# Reshaping an antibody against an XRE family regulator

The target is an XRE family transcriptional regulator from Alphaproteobacteria: MTPEQCRAARAWLNWPQDALAKAANVGVSTVRDFEAGRREPTRNNLTAMKAALETGGISFVDDEKERGIKAPRST

The starting binder is an antibody Fv: VH: QVQLVQSGAEVKKPGASVKVSCKASGYTFTRSNMHWVRQAPGQGLEWMGYILHGIDVANYHQNFKDRVTMTRDTSISTAYMELSRLRSDDTAVYYCARGGNYYGGGNNLDPWGQGTTVTVSS VL: DIVMSQSPSSLSASVGDRVTITCKSSQSLLDIAYGKNYLAWYQQKPGKSPKLLIYWASTLQSGVPDRFSGSGSGTDFTLTISSLQPEDFATYYCQQIYEYRTFGQGTKLEIK

Co-folded model of the target and the binder:
């Protein structure tokens, strides 16, 4: 998960940074610094943030052809 | 078009609990967080927290985290705020407000419910 | 908490006046990655729910008259009413939306 994917996923979910921080059980500064490109989170924190966004309904795409996010249609 | 309609006024005694409902219409309820804000008589606005959409998690202001529970029932597009161990200084108007911010990553509050007056007196 | 300080606490002005209300935050509200200041302004008339006026410090909410404008960045923000109308008698609140939510204490605007 890149900083750009994280911001896009949060915007898709309409989650402020403190929502992702709560859902991932990390500090708000961890989310903010990652998204600003100032600091990499630990591997465990990055995994928790990605997992929280996936639980919220986001799927990450990062293959040789494409990088992005997707979500199921409203159900 | 978007409307938030809250439950009616309540009078409570100290030590009781109150549960305020907020019924949403005119938007996809499962796509927005629901915030709660209170206002004591003659005072400013005090943010209490919000319930996230998409996951069963709430984010509470530190001043309320020991006494507040925020929930939702997506089948009836309704959010709830319950405040326990009421004190006289909990007398206020309680508002729900939709967390709106079109893909900007923040939640400004638009629209607001009409407010629910809670009076705590002995 | 990010502390929000409004000035003045109350203000009297005449119809047609230019009115300025300031709001200061205890830390920067600029999201550098997005390039937006996470500050909103609300109007509340007596006995009514608050109404969103401005978000991202300077973006006017749909349906709000263009005599309202917002400016500022980082820690210092300003709400301006360019020509005060009788219906602008209200209390105004700034709010940070950068980390959790904090309101300023409010500015009560009275018409002389």
């Amino acid at each position: 998960m890149t900083p750009e994917q994280c911001r896009a996923a949060r915007a898709w979910l309409n989650w402020p940074q403190d929502a992702l921080a709560k859902a991932a059980n990390v500090g708000v500064s961890t989310v903010r610094d990652f998204e600003a490109g100032r600091r990499e989170p630990t591997r465990n924190n990055l995994t928790a943030m990605k997992a929280a966004l996936e639980t919220g309904g986001i799927s990450f795409v990062d293959d040789e052809k494409e990088r992005g996010i997707k979500a199921p249609r409203s159900t | 078009q978007v409307q938030l309609v809250q439950s009616g006024a309540e009078v409570k005694k100290p030590g009781a609990s109150v549960k305020v409902s907020c019924k949403a219409s005119g938007y996809t309820f499962t796509r927005s967080n629901m915030h709660w804000v209170r206002q004591a008589p003659g005072q400013g606005l005090e943010w209490m927290g919000y319930i996230l959409h998409g996951i069963d998690v709430a984010n509470y202001h530190q001043n309320f985290k020991d006494r507040v529970t925020m929930t939702r029932d997506t089948s009836i597009s309704t959010a709830y705020m319950e405040l326990s161990r009421l004190r006289s200084d909990d007398t206020a108007v309680y508002y729900c407000a939709r967390g709106g911010n079109y893909y900007g990553g923040g939640n400004n509050l638009d629209p607001w419910g009409q407010g629910t007056t809670v009076t705590v007196s002995s | 908490d990010i502390v929000m300080s409004q000035s003045p606490s109350s203000l009297s002005a005449s119809v047609g006046d230019r009115v300025t209300i300031t709001c200061k935050s205890s830390q920067s509200l600029l999201d550098i990655a997005y390039g937006k200041n996470y500050l909103a302004w609300y109007q509340q008339k007596p006995g009514k729910s608050p109404k969103l006026l401005i978000y991202w410090a300077s973006t006017l909410q749909s349906g709000v008259p263009d005599r309202f404008s917002g400016s500022g960045s980082g820690t210092d923000f300003t709400l301006t009413i360019s020509s005060l109308q009788p219906e602008d008698f209200a209390t105004y609140y700034c709010q940070q939306i950068y980390e959790y939510r904090t309101f300023g204490q409010g500015t009560k605007l009275e018409i002389k």

The site centres on the target's Asn14–Trp15–Pro16 loop and nearby helices carrying Arg7, Asp18 and Arg32. Binder residues are marked heavy or light, and all others belong to the target. Numbering runs sequentially along each chain rather than following an antibody scheme.

All structures and outcomes here are computed predictions, untested by experiment. Each variant is built on and compared with the template, the best design so far.

## Variant 1

The substitutions are light tyrosine 34 to glutamate and light arginine 101 to tyrosine. The original tyrosine rests against Arg7, and the arginine forms a salt bridge with Asp18.

With these in place, the antibody is predicted to bind more loosely, so the template stands. Light Glu34 only grazes Arg7, despite their opposite charges. Light Tyr101 hydrogen-bonds to Asp18, probably a poor replacement for a charge pair.

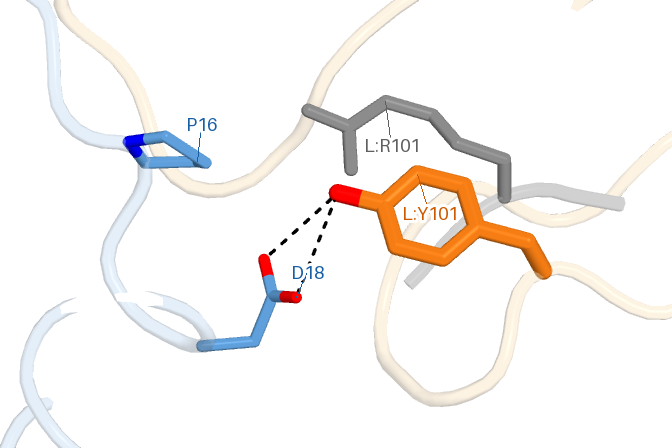
Light arginine 101 to tyrosine near Pro16 and Asp18, with the old side chain gray, the new orange and target residues blue. The close-ups each come from a single predicted structure, whose polar contacts are dashed; the text counts only contacts that most of the models share.

## Variant 2

Heavy glycine 54 to leucine joins heavy tyrosine 103 to glycine. The original glycine brushes Thr55 and Gly56, while the tyrosine lies against Ala11.

Carrying both, the modelled complex appears more stable, and this variant becomes the template. Heavy Leu54 packs against Gly56, although heavy Gly103 has no lasting contact and heavy His53 loses its hold on Leu13 and Trp15. The leucine's added surface may help, but either substitution could be responsible.

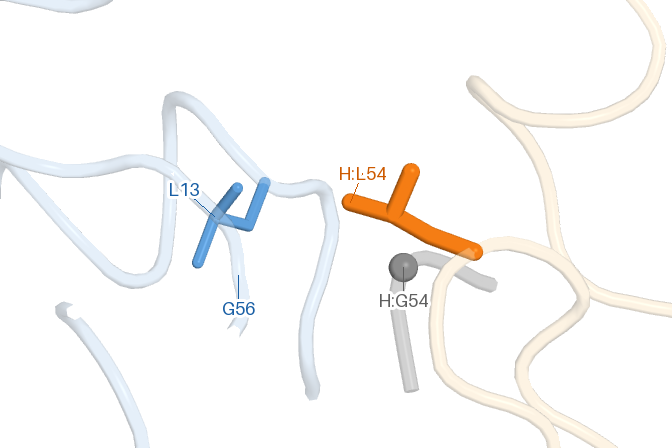
Heavy glycine 54 to leucine, beside Leu13 and Gly56.

## Variant 3

Light alanine 33, which touches Arg7, and light arginine 101, the partner of Asp18, both change to tryptophan.

I'd call this pair a loser for predicted binding, by a wide margin. Light Trp33 meets Ala36 and Arg38, and light Trp101 covers Pro16 and Asp18. The new packing apparently cannot make up for the lost salt bridge.

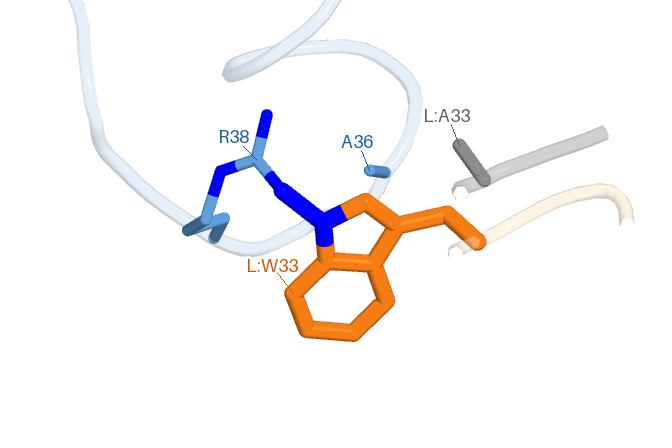
Light alanine 33 to tryptophan near Ala36 and Arg38, with the old binder superimposed on the new pose.

## Variant 4

Heavy glycine 104 to tyrosine accompanies light tyrosine 100 to arginine. The original backbones hydrogen-bond to Arg10 and Asp18, respectively, and light Tyr100 also leans on Asp18.

As modelled, the pair appears to impair binding. Both new residues merely skim those partners, and heavy Gly99 and heavy Asn107 lose hydrogen bonds to Asn14, suggesting that the binder's loops shift.

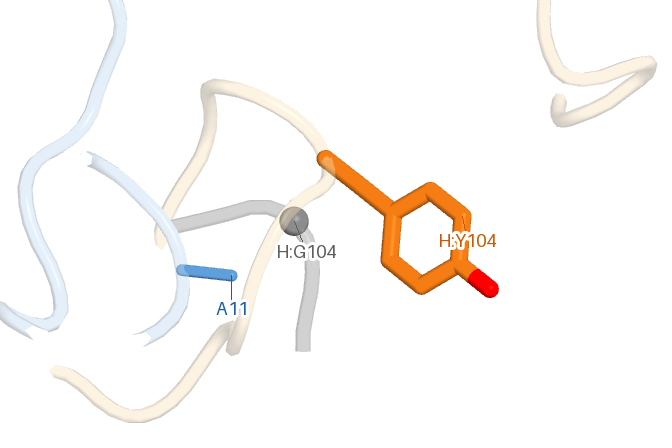
Heavy glycine 104 to tyrosine, beside Ala11.

## Variant 5

This variant takes heavy asparagine 101 to phenylalanine and light aspartate 31 to histidine. The asparagine sits against Asn14, and the aspartate just reaches Gln17.

This form is predicted to grip far less tightly. Light His31 gains a hydrogen bond to Gln17 and heavy Phe101 still meets Asn14, but heavy Val57 leaves Lys22 and heavy Asn107 loses its bond to the Asn14 backbone. These changes hardly explain so large a drop.

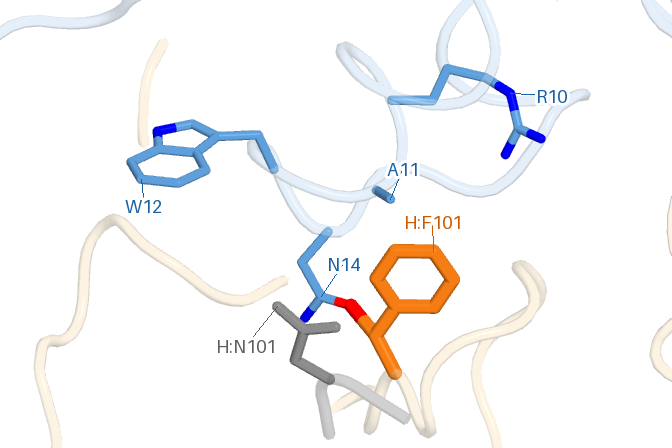
Heavy asparagine 101 to phenylalanine, with Arg10, Ala11, Trp12 and Asn14.

## Variant 6

Heavy leucine 52 to valine comes with heavy isoleucine 55 to serine. Both originals press against Trp15, the leucine also touching Ala19 and the isoleucine Thr55.

Modelled with the target, this variant seems a much weaker binder. It cannot be placed reliably, so its contacts are unknown. Trimming both side chains plausibly strips hydrophobic cover from Trp15.

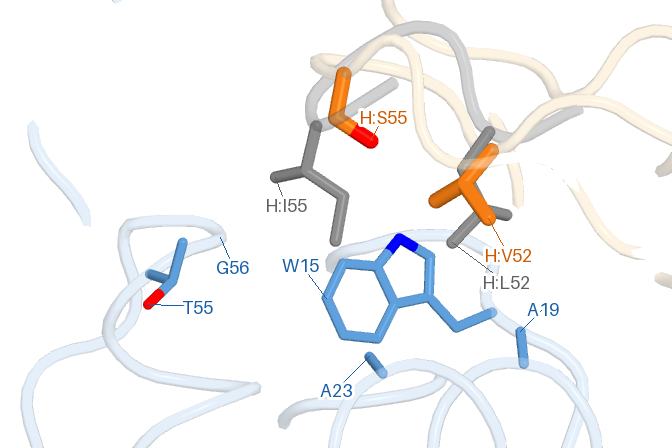
Heavy leucine 52 to valine and isoleucine 55 to serine, overlaid on the template's pose near Trp15, Ala19 and Thr55.

## Variant 7

Heavy asparagine 59 to tyrosine is paired with heavy glycine 105 to asparagine. Heavy Asn59 hydrogen-bonds to the Asp18 backbone and touches Lys22, while the glycine skims the Asn14 region.

With both installed, the antibody is expected to bind about as before, and the template stays. Heavy Tyr59 keeps the Lys22 contact, and heavy Asn105 finds no regular partner. Hydrogen bonds lost at Asn14 may be offset by others gained elsewhere.

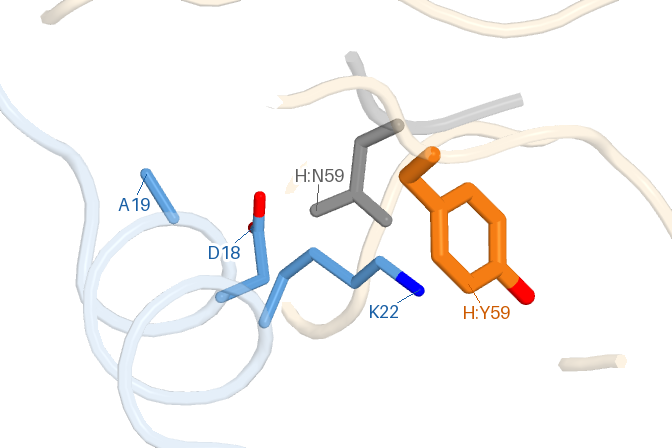
Heavy asparagine 59 to tyrosine, with Asp18, Ala19 and Lys22.

## Variant 8

The substitutions are heavy asparagine 33 to phenylalanine and heavy leucine 54 to arginine. The asparagine hydrogen-bonds to the Asn14 backbone, and the leucine covers Gly56.

Carrying these, the computed complex appears about as stable as the template, which is retained. Heavy Phe33 meets Pro16 and heavy Arg54 meets Leu13, perhaps balancing the hydrogen bonds lost at Asn14.

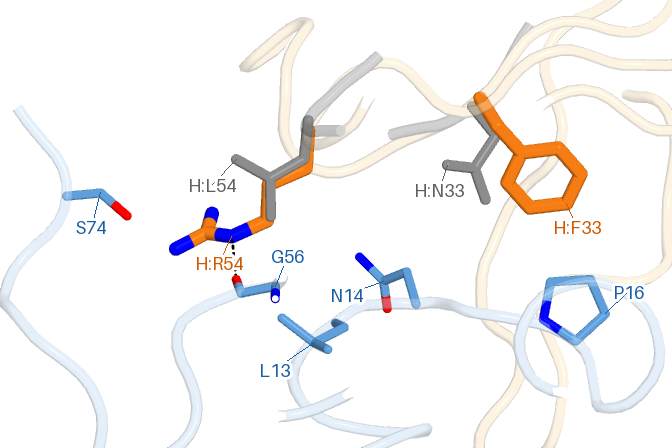
Heavy asparagine 33 to phenylalanine and leucine 54 to arginine, with Leu13, Asn14, Pro16 and Gly56.

## Variant 9

Heavy asparagine 101 to proline and light arginine 101 to asparagine alter residues touching Asn14 and Asp18, respectively.

I'd call this a large loss in predicted binding. The proline scarcely reaches Asn14, and light Asn101 makes no lasting contact. Short and neutral, it probably cannot satisfy Asp18 as arginine does.

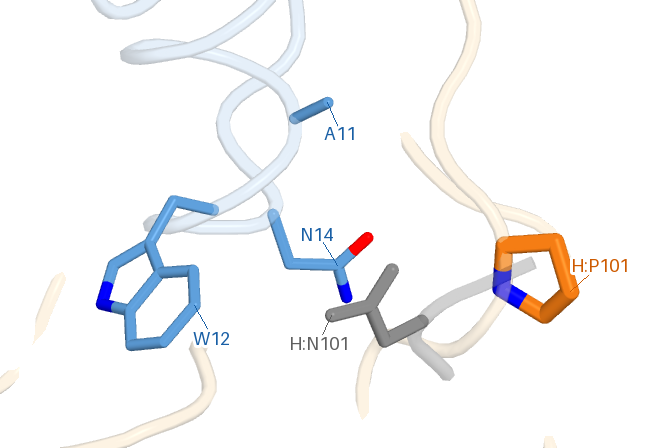
Heavy asparagine 101 to proline, with Ala11, Trp12 and Asn14.

## Variant 10

Heavy tyrosine 50 to phenylalanine joins light isoleucine 32 to valine. The tyrosine packs against and hydrogen-bonds to Asp18 and Ala19, while the isoleucine grazes Arg38.

In the model, these substitutions appear to weaken binding. Light Val32 still grazes Arg38, and heavy Phe50 keeps the packing without the hydrogen bonds. The missing hydroxyl is the likelier cause.

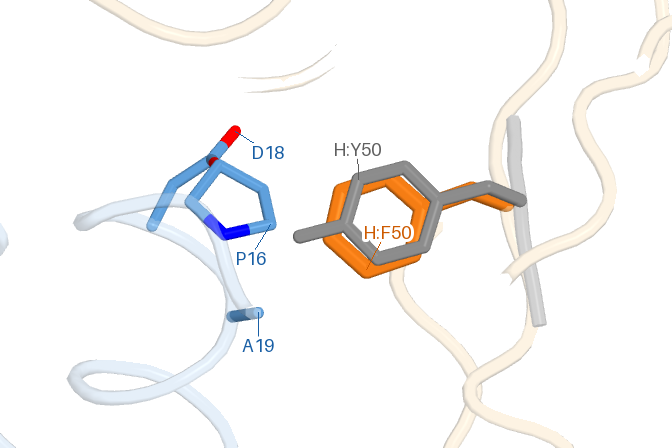
Heavy tyrosine 50 to phenylalanine, with Pro16, Asp18 and Ala19.

## Variant 11

Heavy asparagine 33, bonded to the Asn14 backbone, and heavy leucine 52, lying against Trp15 and Ala19, both change to histidine.

The double histidine form is predicted to grip far less tightly. No dependable pose emerges to explain why, though two polar rings may fit poorly against this largely nonpolar patch.

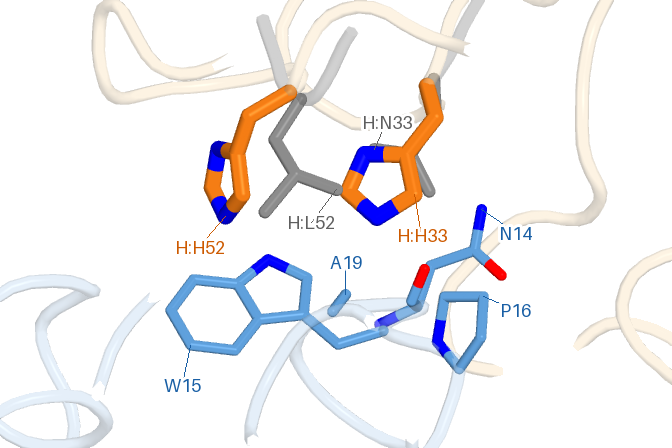
Heavy asparagine 33 and leucine 52 to histidine, overlaid on the template's pose near Asn14, Trp15, Pro16 and Ala19.

## Variant 12

Heavy asparagine 101 to tyrosine accompanies light alanine 33 to arginine. The originals rest on Asn14 and Arg7, respectively.

Modelled in complex, this variant seems a far weaker binder. Heavy Tyr101 contacts Ala11 and Asn14, but heavy Asn33 and heavy Asn107 lose bonds to the Asn14 backbone. Light Arg33 puts positive charge beside Arg7, so repulsion may contribute.

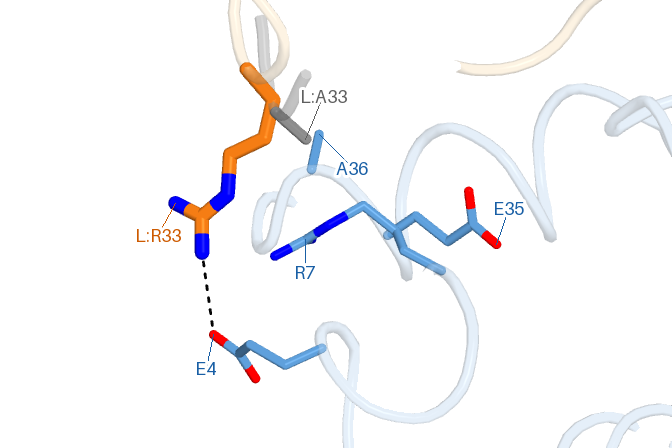
Light alanine 33 to arginine, with Glu4, Arg7, Glu35 and Ala36.

## Variant 13

This variant takes heavy glycine 105 to tyrosine and light glutamate 99 to aspartate. The glycine skims the Asn14 region, while the glutamate touches Val28 and forms a salt bridge with Arg32.

Once both are made, the antibody is predicted to bind more loosely. Heavy Tyr105 finds no regular partner, and Arg32 loses both the bridge and its hydrogen bond with light Tyr98. Aspartate, one methylene shorter, probably lacks the reach.

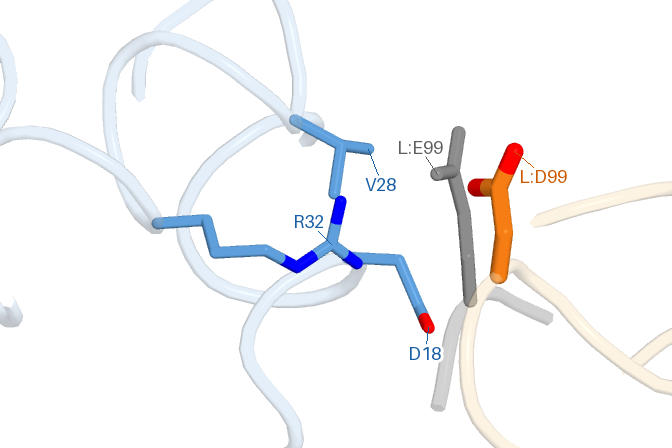
Light glutamate 99 to aspartate, with Asp18, Val28 and Arg32.

## Variant 14

Heavy asparagine 33 to leucine comes with heavy leucine 52 to isoleucine. Heavy Asn33 bonds to the Asn14 backbone, and heavy Leu52 touches Trp15 and Ala19.

Carrying this pair, the modelled complex appears more stable, and the variant becomes the template. Heavy Leu33 trades the hydrogen bond for packing against Pro16, while heavy Ile52 keeps both neighbours. Aliphatic side chains plausibly suit this nonpolar patch, though their contributions cannot be separated.

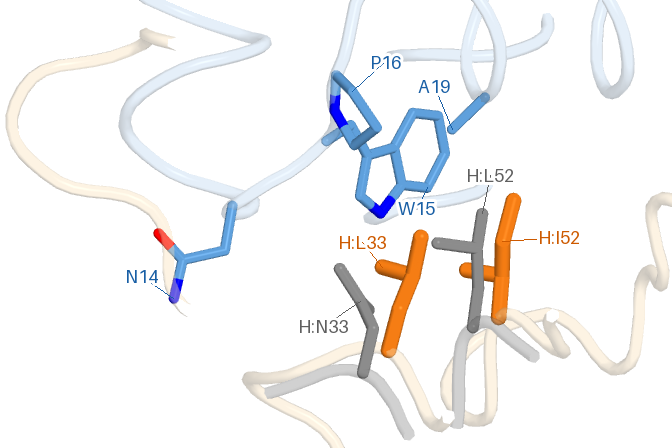
Heavy asparagine 33 to leucine and leucine 52 to isoleucine, with Asn14, Trp15, Pro16 and Ala19.

## Variant 15

Heavy serine 32 to histidine joins heavy asparagine 107 to tyrosine. The serine brushes Asn14, and the asparagine rests on Pro16.

I'd call the pair roughly neutral for predicted binding, so the template stays. Heavy His32 remains peripheral, and heavy Tyr107 spreads across Asn14, Trp15 and Pro16. Heavy Gly104 loses its bond to Arg10, possibly cancelling any gain.

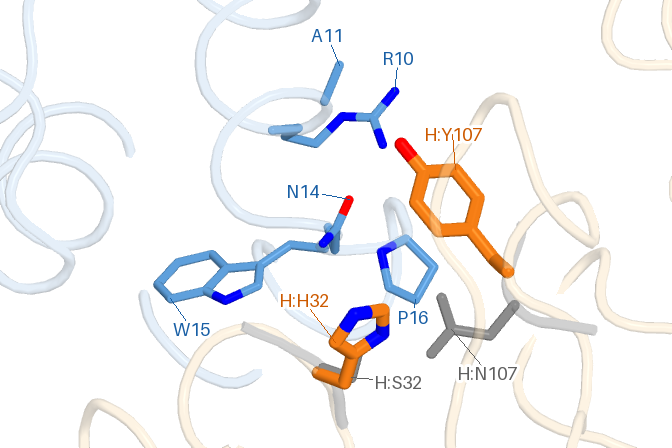
Heavy serine 32 to histidine and asparagine 107 to tyrosine, with Asn14, Trp15 and Pro16.

## Variant 16

Heavy serine 32 to histidine now accompanies light leucine 30 to tyrosine. The serine brushes Asn14, and the leucine has no persistent target contact.

As modelled, this pair leaves binding essentially unaffected, and it is not kept. The contacts are unchanged, suggesting that both positions lie at the interface's tolerant edge.

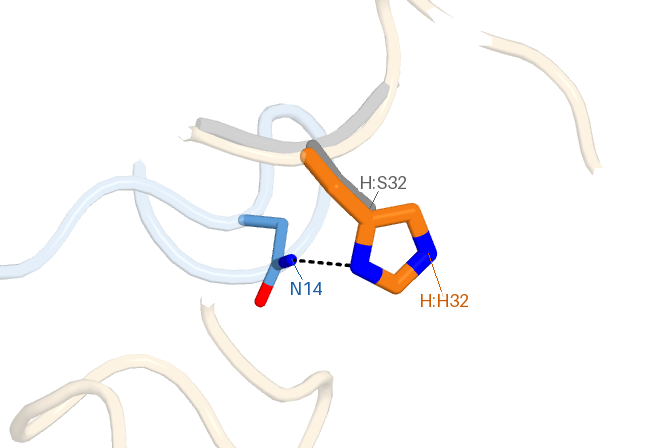
Heavy serine 32 to histidine, beside Asn14.

## Variant 17

The substitutions are heavy asparagine 101 to phenylalanine and light arginine 101 to serine. The asparagine touches Asn14, and the arginine pairs with Asp18.

This form is predicted to grip less tightly. Heavy Phe101 contacts Ala11 and Asn14, but light Ser101 has no lasting partner, and hydrogen bonds to Arg10 disappear. The missing salt bridge is again a likely cost.

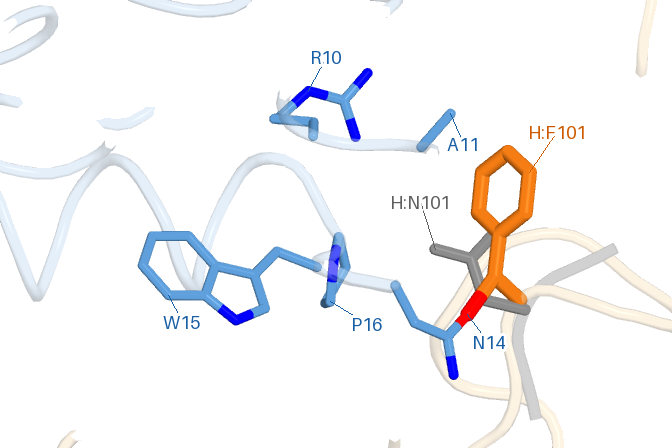
Heavy asparagine 101 to phenylalanine, with Arg10, Ala11 and Asn14.

## Variant 18

Light glutamate 99 to aspartate joins light tyrosine 100 to glycine. Both originals touch Val28, with the glutamate bridging to Arg32 and the tyrosine engaging Asp18.

With these in place, the antibody is expected to bind more loosely. Light Asp99 loses the bridge and sits near Asp18, where like charges may repel. Light Gly100 keeps the backbone hydrogen bond to Asp18 but loses the ring's packing.

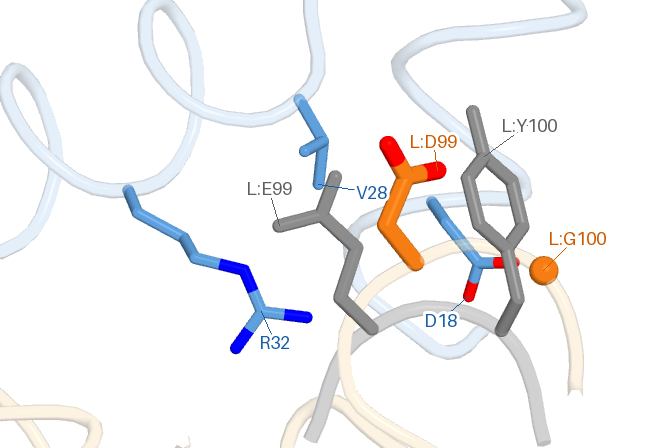
Light glutamate 99 to aspartate and tyrosine 100 to glycine, with Asp18, Val28 and Arg32.

## What the target wants

The best design is variant 14: VH: QVQLVQSGAEVKKPGASVKVSCKASGYTFTRSLMHWVRQAPGQGLEWMGYIIHLIDVANYHQNFKDRVTMTRDTSISTAYMELSRLRSDDTAVYYCARGGNYGGGGNNLDPWGQGTTVTVSS VL: DIVMSQSPSSLSASVGDRVTITCKSSQSLLDIAYGKNYLAWYQQKPGKSPKLLIYWASTLQSGVPDRFSGSGSGTDFTLTISSLQPEDFATYYCQQIYEYRTFGQGTKLEIK

It carries heavy Leu33, Ile52, Leu54 and Gly103. Its interface is confidently modelled, and its predicted binding is far better than the starting antibody's.

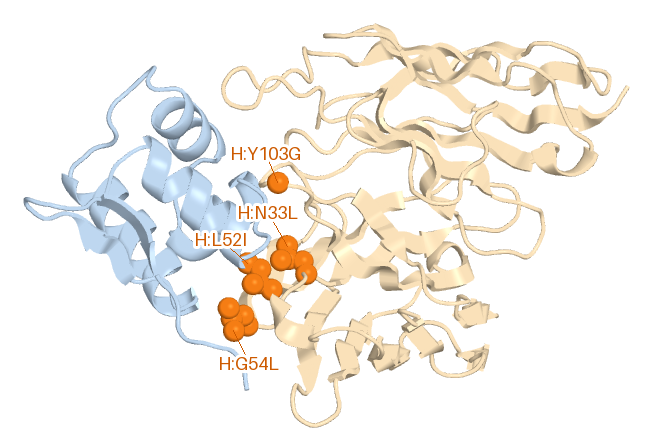
The final complex, with the target pale blue, the binder pale orange and side chains that differ from the start as orange spheres.

Because substitutions come in pairs, preferences at single positions are inferences. On the heavy chain, the predictions favor aliphatic side chains at 33 against Pro16, at 52 and 55 around Trp15, and at 54 against Gly56. They also favor keeping heavy Tyr50, with its hydroxyl, for Asp18 and Ala19.

On the light chain, they favor long, complementary charges: light Arg101 for Asp18 and light Glu99 for Arg32. Light Tyr34, Tyr98 and Tyr100 supply packing and hydrogen bonds alongside them.

The predictions argue against shortening or neutralizing those charged residues, placing positive charge beside Arg7, or putting polar side chains against Trp15. Replacing heavy Asn101 with a ring or enlarging heavy Gly104 also looks unfavorable.